Reading a nanobody interface on a DUF4440 protein

The starting design is a nanobody that lays its CDR2 and CDR3 loops against the strands and a neighbouring helix of a DUF4440 domain-containing protein from Erythrobacteraceae.

Target: MQSYNAGDAEAAARHYAPDAFVFIPGQELRTGRDEIRANISRFMADPNFALAYENERLDVAASNDLAYSRGLLTVSYTDPATDAVRTIQSHYLLVMRRDPNDGWQVVQDISF

Starting binder: EVQLVESGGGLVQAGDSLRLSCTASGRIFSNSAIAWFRQAPGKEREFVSVIYWDTGFTDYADSVRGRFSISADSAKNTVYLQMNSLKPEDTAVYYCAVNRGFHPLNRGIPSEYEHWGQGTQVTVSS

Numbering is sequential along each chain, not an antibody scheme. In CDR2, Tyr52 and Phe57 rest on target Leu58, while binder residues 58 and 59 hydrogen-bond to target Trp104. In CDR3, His103, Pro104 and Leu105 cover a largely hydrophobic patch around target Leu94.

Every structure and change in binding here is predicted, not measured. Mutations are always in the binder. The baseline is the best design so far, and mutants that do not beat it are dropped.

Q: The D54N/F57Y mutant and the baseline are predicted to bind about equally. True or false?

A: False; predicted binding is far worse, with no reliable pose. Asn54 gives up the charge behind a salt bridge to target Arg57, and Tyr57 brings a hydroxyl toward hydrophobic target Leu58, Val60 and Met96. Either could be responsible.

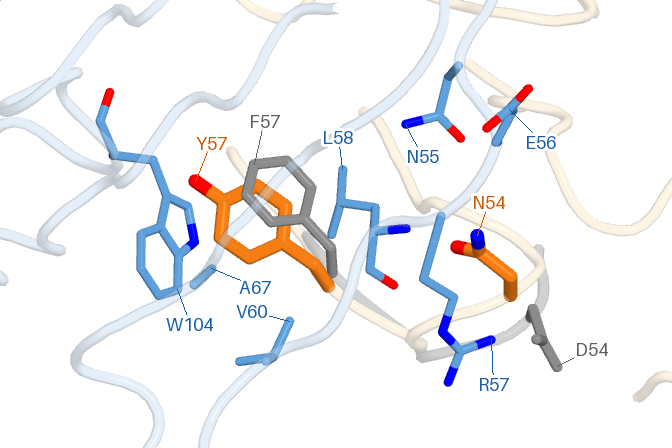
F57Y and D54N on the baseline pose near target Arg57 and Leu58, with old side chains gray, new ones orange and target residues blue. The close-ups each come from a single predicted structure, whose polar contacts are dashed; the text follows the consensus of the predictions, so the two can differ.

Q: With T58S, is the binder predicted to become less sticky?

A: No, it is modelled as stickier and becomes the baseline. Serine lacks threonine's methyl group but keeps the backbone hydrogen bond to target Trp104, so this contact does not explain the gain.

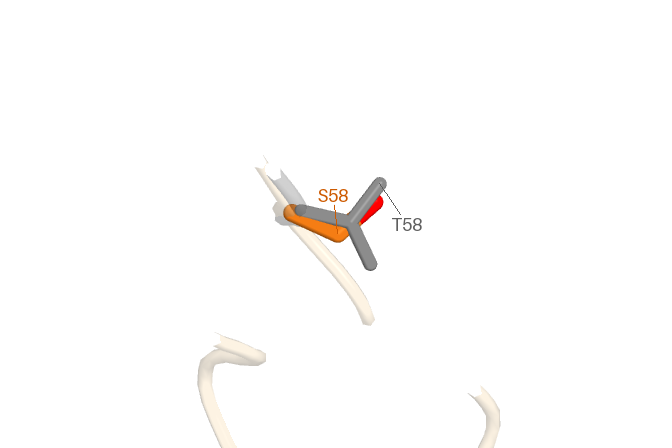
T58S, with no target residue close enough to draw.

Q: Does F57I/D59L/L105Q enhance predicted affinity?

A: No, it is greatly diminished, and the pose is uncertain. Ile57 removes a ring from the hydrophobic patch, Leu59 cannot copy aspartate's hydrogen bond to the target Trp104 backbone, and Gln105 is polar where leucine meets target Leu94 and Val106.

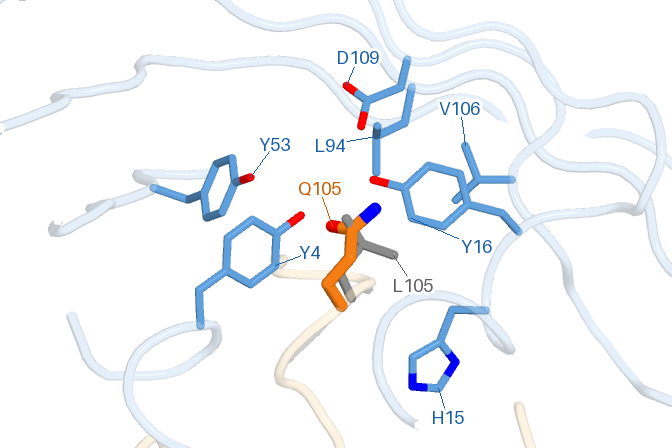
L105Q on the baseline pose near target Tyr16, Leu94 and Val106.

Q: Is F57R/S58G/L105I expected to damage binding?

A: It is, severely, and no convincing complex forms. Arg57 puts charge where phenylalanine touches target Met96 and Trp104, Gly58 may loosen the backbone, and Ile105 branches differently from leucine. Their effects cannot be separated.

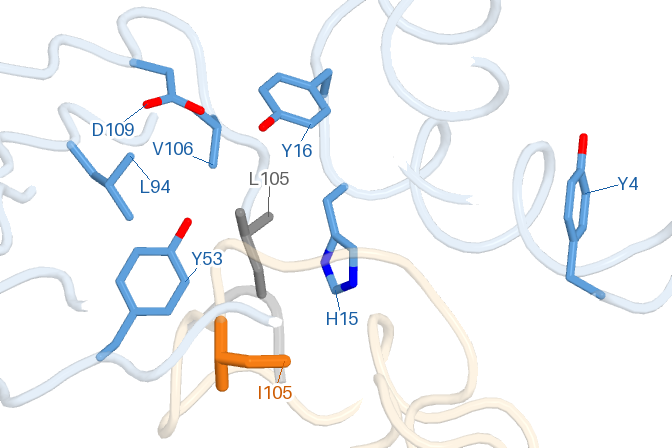
L105I near target His15, Tyr16 and Leu94.

Q: T55D leaves predicted binding about equal. True or false?

A: False; it is far worse, with no dependable pose. Thr55 hydrogen-bonds to the target Leu58 backbone and touches target Asp59, which may repel an incoming aspartate.

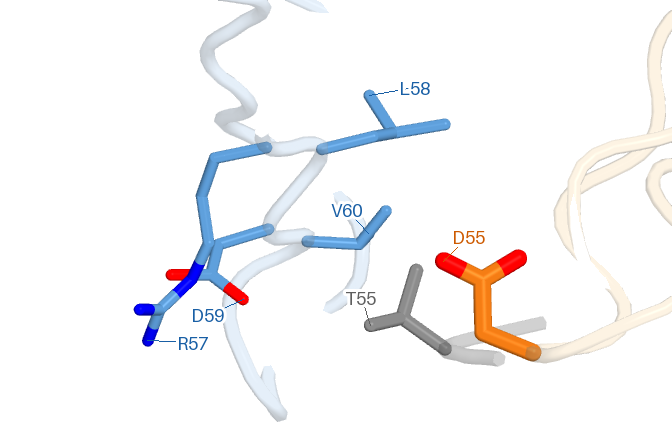
T55D near target Leu58 and Asp59.

Q: Does Y52K/H103F/E112G make the modelled binder less sticky?

A: Yes, much less, and its placement is uncertain. Lys52 replaces a ring lying on target Asn55 and Leu58. Phe103 lacks histidine's polar nitrogens beside target Tyr53 and Tyr92, and Gly112 removes the side chain bonded to target Gln2's backbone.

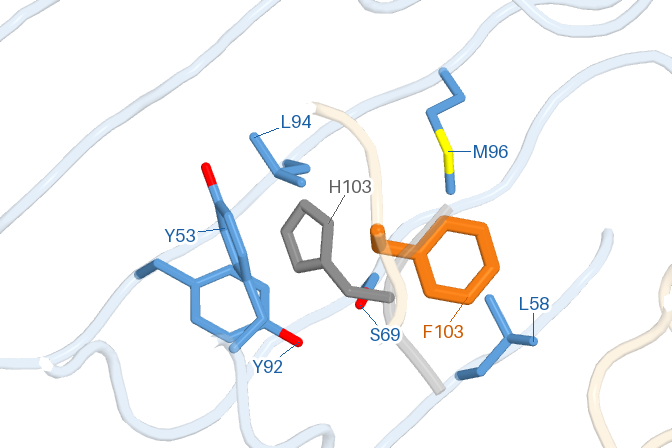
H103F near target Tyr53, Tyr92 and Leu94.

Q: Does G101N/H103N/P104F show enhanced predicted affinity?

A: No, it is comparable, so the baseline stays. Asn101 trades a backbone bond to target Asn55 for contact with target Tyr53. Asn103 leaves target Leu94 but bonds through its backbone to target Ser69, while bulky Phe104 shifts toward target Trp104 and Val106. Gains and losses may cancel.

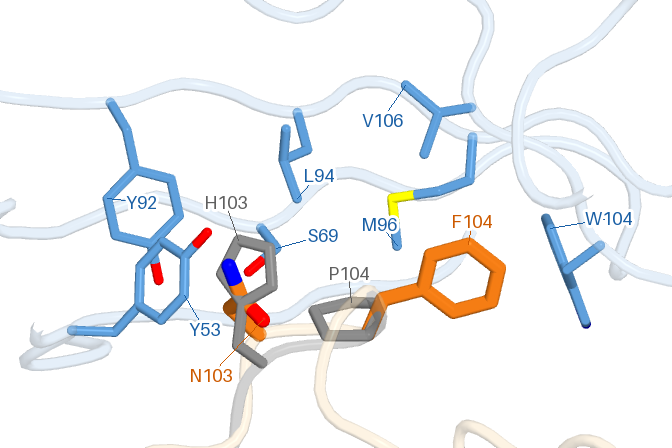
P104F and H103N near target Tyr92, Met96 and Trp104.

Q: Does F57K/F102T/P104Y damage computed binding?

A: It does, badly, leaving no trustworthy pose. Lys57 and Thr102 each remove a ring from target Leu58, and Tyr104 is much larger than the proline against target Ser69, Leu94 and Met96. Lost hydrophobic cover is a plausible cause.

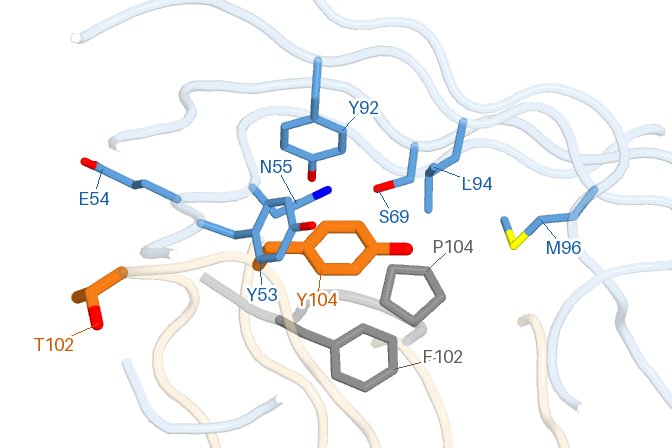
P104Y and F102T on the baseline pose near target Asn55, Ser69 and Leu94.

Q: F57V/I109L and the baseline are expected to bind about equally. True or false?

A: False; the mutant is predicted far worse, without a settled pose. Ile109 has no consistent target contact, so suspicion falls on Val57, probably too short to span target Leu58, Ala67, Met96 and Trp104.

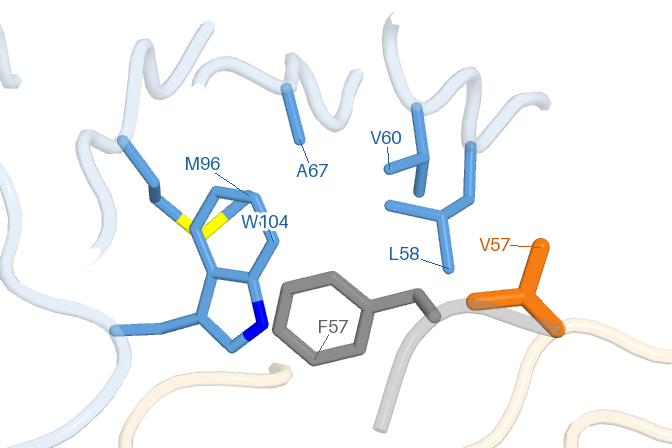
F57V near target Leu58, Met96 and Trp104.

Q: With S58W/H103Y, does predicted stickiness fall?

A: Yes, it falls. Trp58 keeps its backbone bond and reaches target Arg98, and Tyr103 keeps histidine's neighbours. However, binder Tyr52 and Thr55 lose their bonds to the target Leu58 backbone, suggesting that added bulk displaces CDR2.

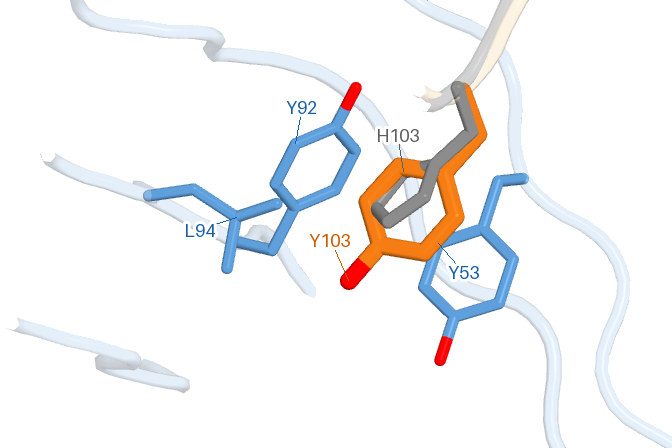
H103Y near target Tyr53, Tyr92 and Leu94.

Q: Does Y52P/S58Y/S111T enhance modelled affinity?

A: No, it is diminished. Pro52 still touches target Leu58 but loses tyrosine's hydrogen bonds, and binder Asn31 also lets go of target Asn55. A new bond from Tyr58 to target Asn64 apparently does not compensate. Thr111 loses a marginal contact with target Gln2.

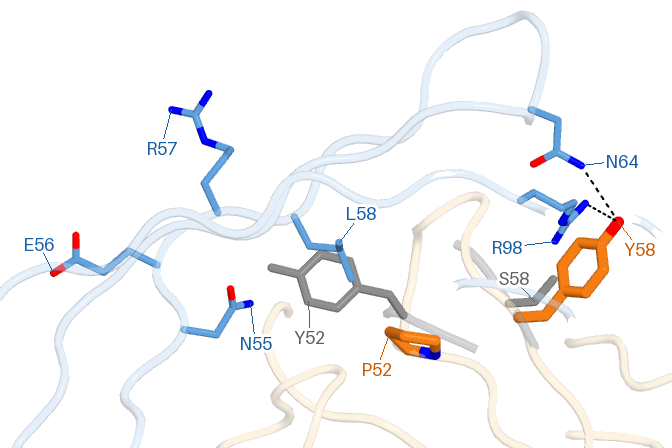
Y52P and S58Y near target Asn55, Leu58 and Asn64.

Q: Is Y52F/E112Q predicted to damage binding?

A: It is not; binding improves, giving a new baseline. Phe52 stays on target Asn55 and Leu58 without tyrosine's hydrogen bonds, and Gln112 rests against target Gln2 instead of bonding to it. Binder Phe102, Asn106 and Ile109 gain contacts with target Asn55, Tyr4 and Asp8, respectively, so CDR3 may be seated better.

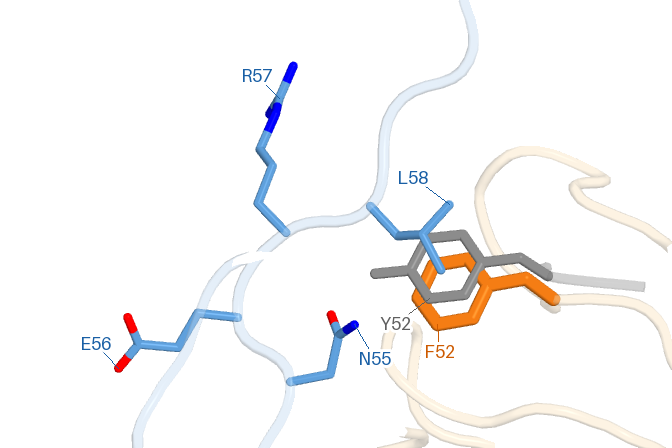
Y52F near target Asn55 and Leu58.

Q: T55S/Q112E leaves computed binding about equal. True or false?

A: False; it is far worse. Ser55 touches target Leu58 but loses the bond to its backbone, and Glu112 loses steady contact with target Gln2. Binder Asn31, Phe52 and Phe102 all lose contacts with target Asn55, suggesting a wider shift.

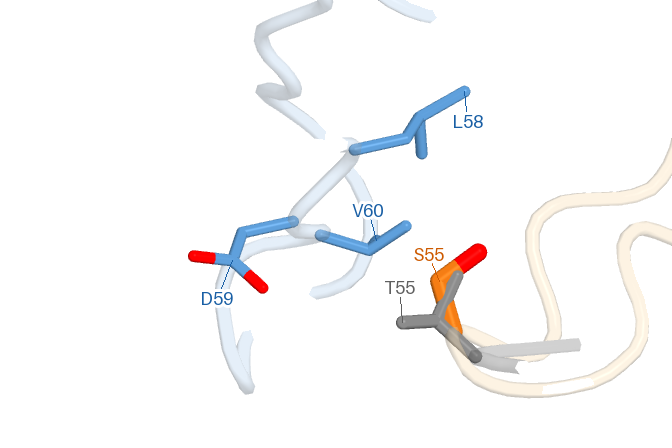
T55S near target Leu58 and Asp59.

Q: With G101N/N106L/Q112E, is the binder expected to be less sticky?

A: No, it is predicted stickier and becomes the baseline. Asn101 bonds to the backbone of target Tyr53 and Asn55, Leu106 moves from target Tyr4 onto Tyr53, and Glu112 now hydrogen-bonds to target Gln2, Tyr4 and Tyr53. Binder Thr55 loses its bond, evidently a tolerable cost. Asn101 and Glu112 have each appeared without a gain, so the combination seems to matter.

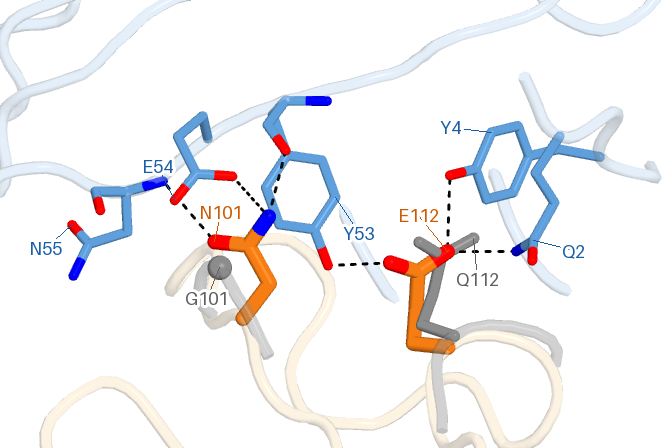
Q112E and G101N near target Gln2, Tyr4, Tyr53 and Asn55.

Q: Does D59E/N101P/I109K show enhanced computed affinity?

A: No, it is greatly diminished. Glu59 keeps aspartate's contacts, and Lys109 leaves target Tyr4 while forming a salt bridge with target Asp8. Pro101, with no hydrogen-bond donor, loses asparagine's backbone links to the target and only grazes its Tyr53, which may outweigh the bridge.

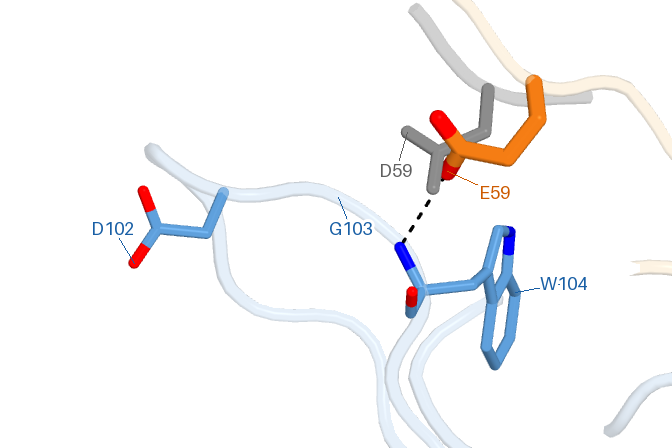
D59E near target Gly103 and Trp104.

Q: Does F52Y/N101L/R107S damage predicted binding?

A: It does, heavily. Tyr52 touches target Leu58 as phenylalanine does. Leu101 keeps contact with target Glu54 but loses asparagine's hydrogen bonds, and short Ser107 loses arginine's hold on target His15 and Trp104. These last two mutations are the likelier causes.

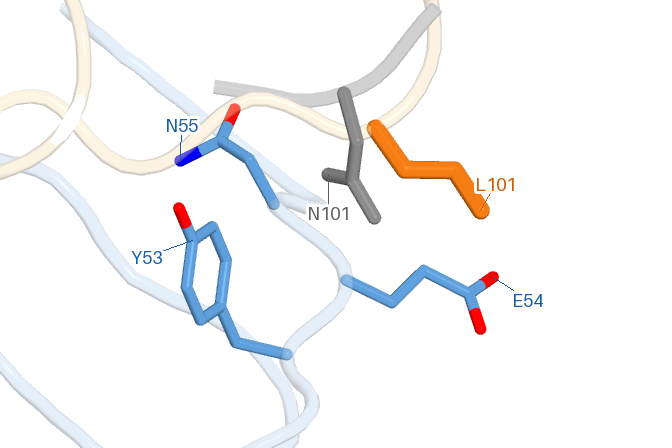
N101L near target Tyr53, Glu54 and Asn55.

Q: D59Y/L105V is modelled to bind about as well as the baseline. True or false?

A: False; it is far worse. Tyr59 reaches target Met96 but loses the bond to target Trp104's backbone, and binder Ser58 also loses its bond to that residue. Smaller Val105 touches target Ala12 and Tyr16 but leaves His15, Leu94 and Val106. Both anchors appear weakened.

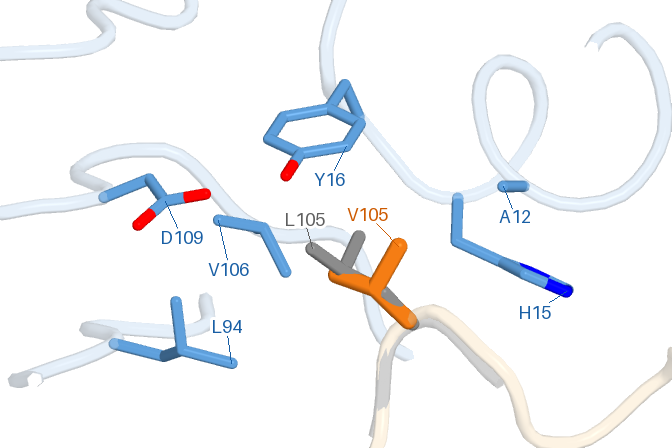
L105V near target Ala12, Tyr16 and Leu94.

Q: Does S58L/F102T/E112Y make the binder less sticky in the prediction?

A: Yes, much less. Leu58 keeps its backbone bond, but Thr102 gives up target Leu58 for a backbone bond to target Asn55. Tyr112 touches target Gln2 and Tyr4 without glutamate's hydrogen bonds. Both it and binder Asn101 leave target Tyr53, a plausible source of the loss.

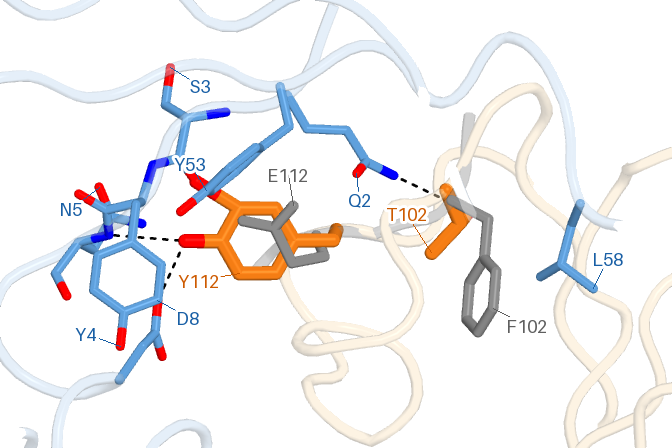
E112Y and F102T near target Tyr4, Tyr53 and Leu58.

The best design carries Y52F, T58S, G101N and N106L, with Glu112 restored. It is predicted to bind far better than the start, with a confidently modelled interface.

Final binder: EVQLVESGGGLVQAGDSLRLSCTASGRIFSNSAIAWFRQAPGKEREFVSVIFWDTGFSDYADSVRGRFSISADSAKNTVYLQMNSLKPEDTAVYYCAVNRNFHPLLRGIPSEYEHWGQGTQVTVSS

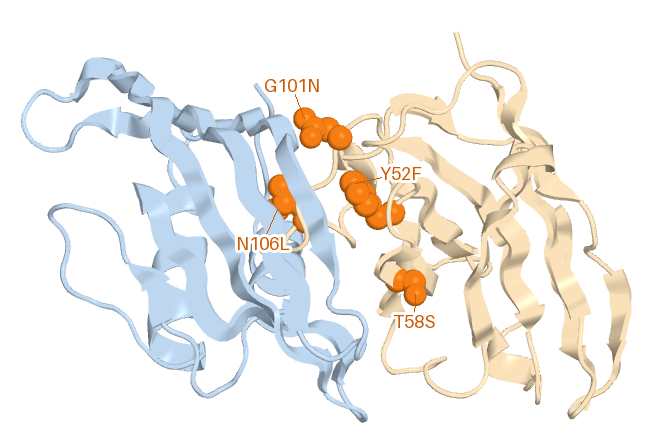
The final complex, target pale blue and binder pale orange, with side chains that differ from the start as orange spheres.

The predictions favor hydrophobic cover over target Leu58, Leu94, Met96 and Trp104, supplied by binder Phe52, Phe57, Phe102, Pro104 and Leu105. Around it they favor well-placed polar groups: binder Asp59 and Arg107 for the target Trp104 backbone, and binder Asn101 and Glu112, alongside nonpolar Leu106, around target Tyr53. Small serine suits binder position 58.

They disfavor aspartate at binder position 55. They also argue against replacing Phe57 or Leu105, adding bulk at 58, or removing the amide at 101, although those lessons are less certain because each comes from mutants with several changes.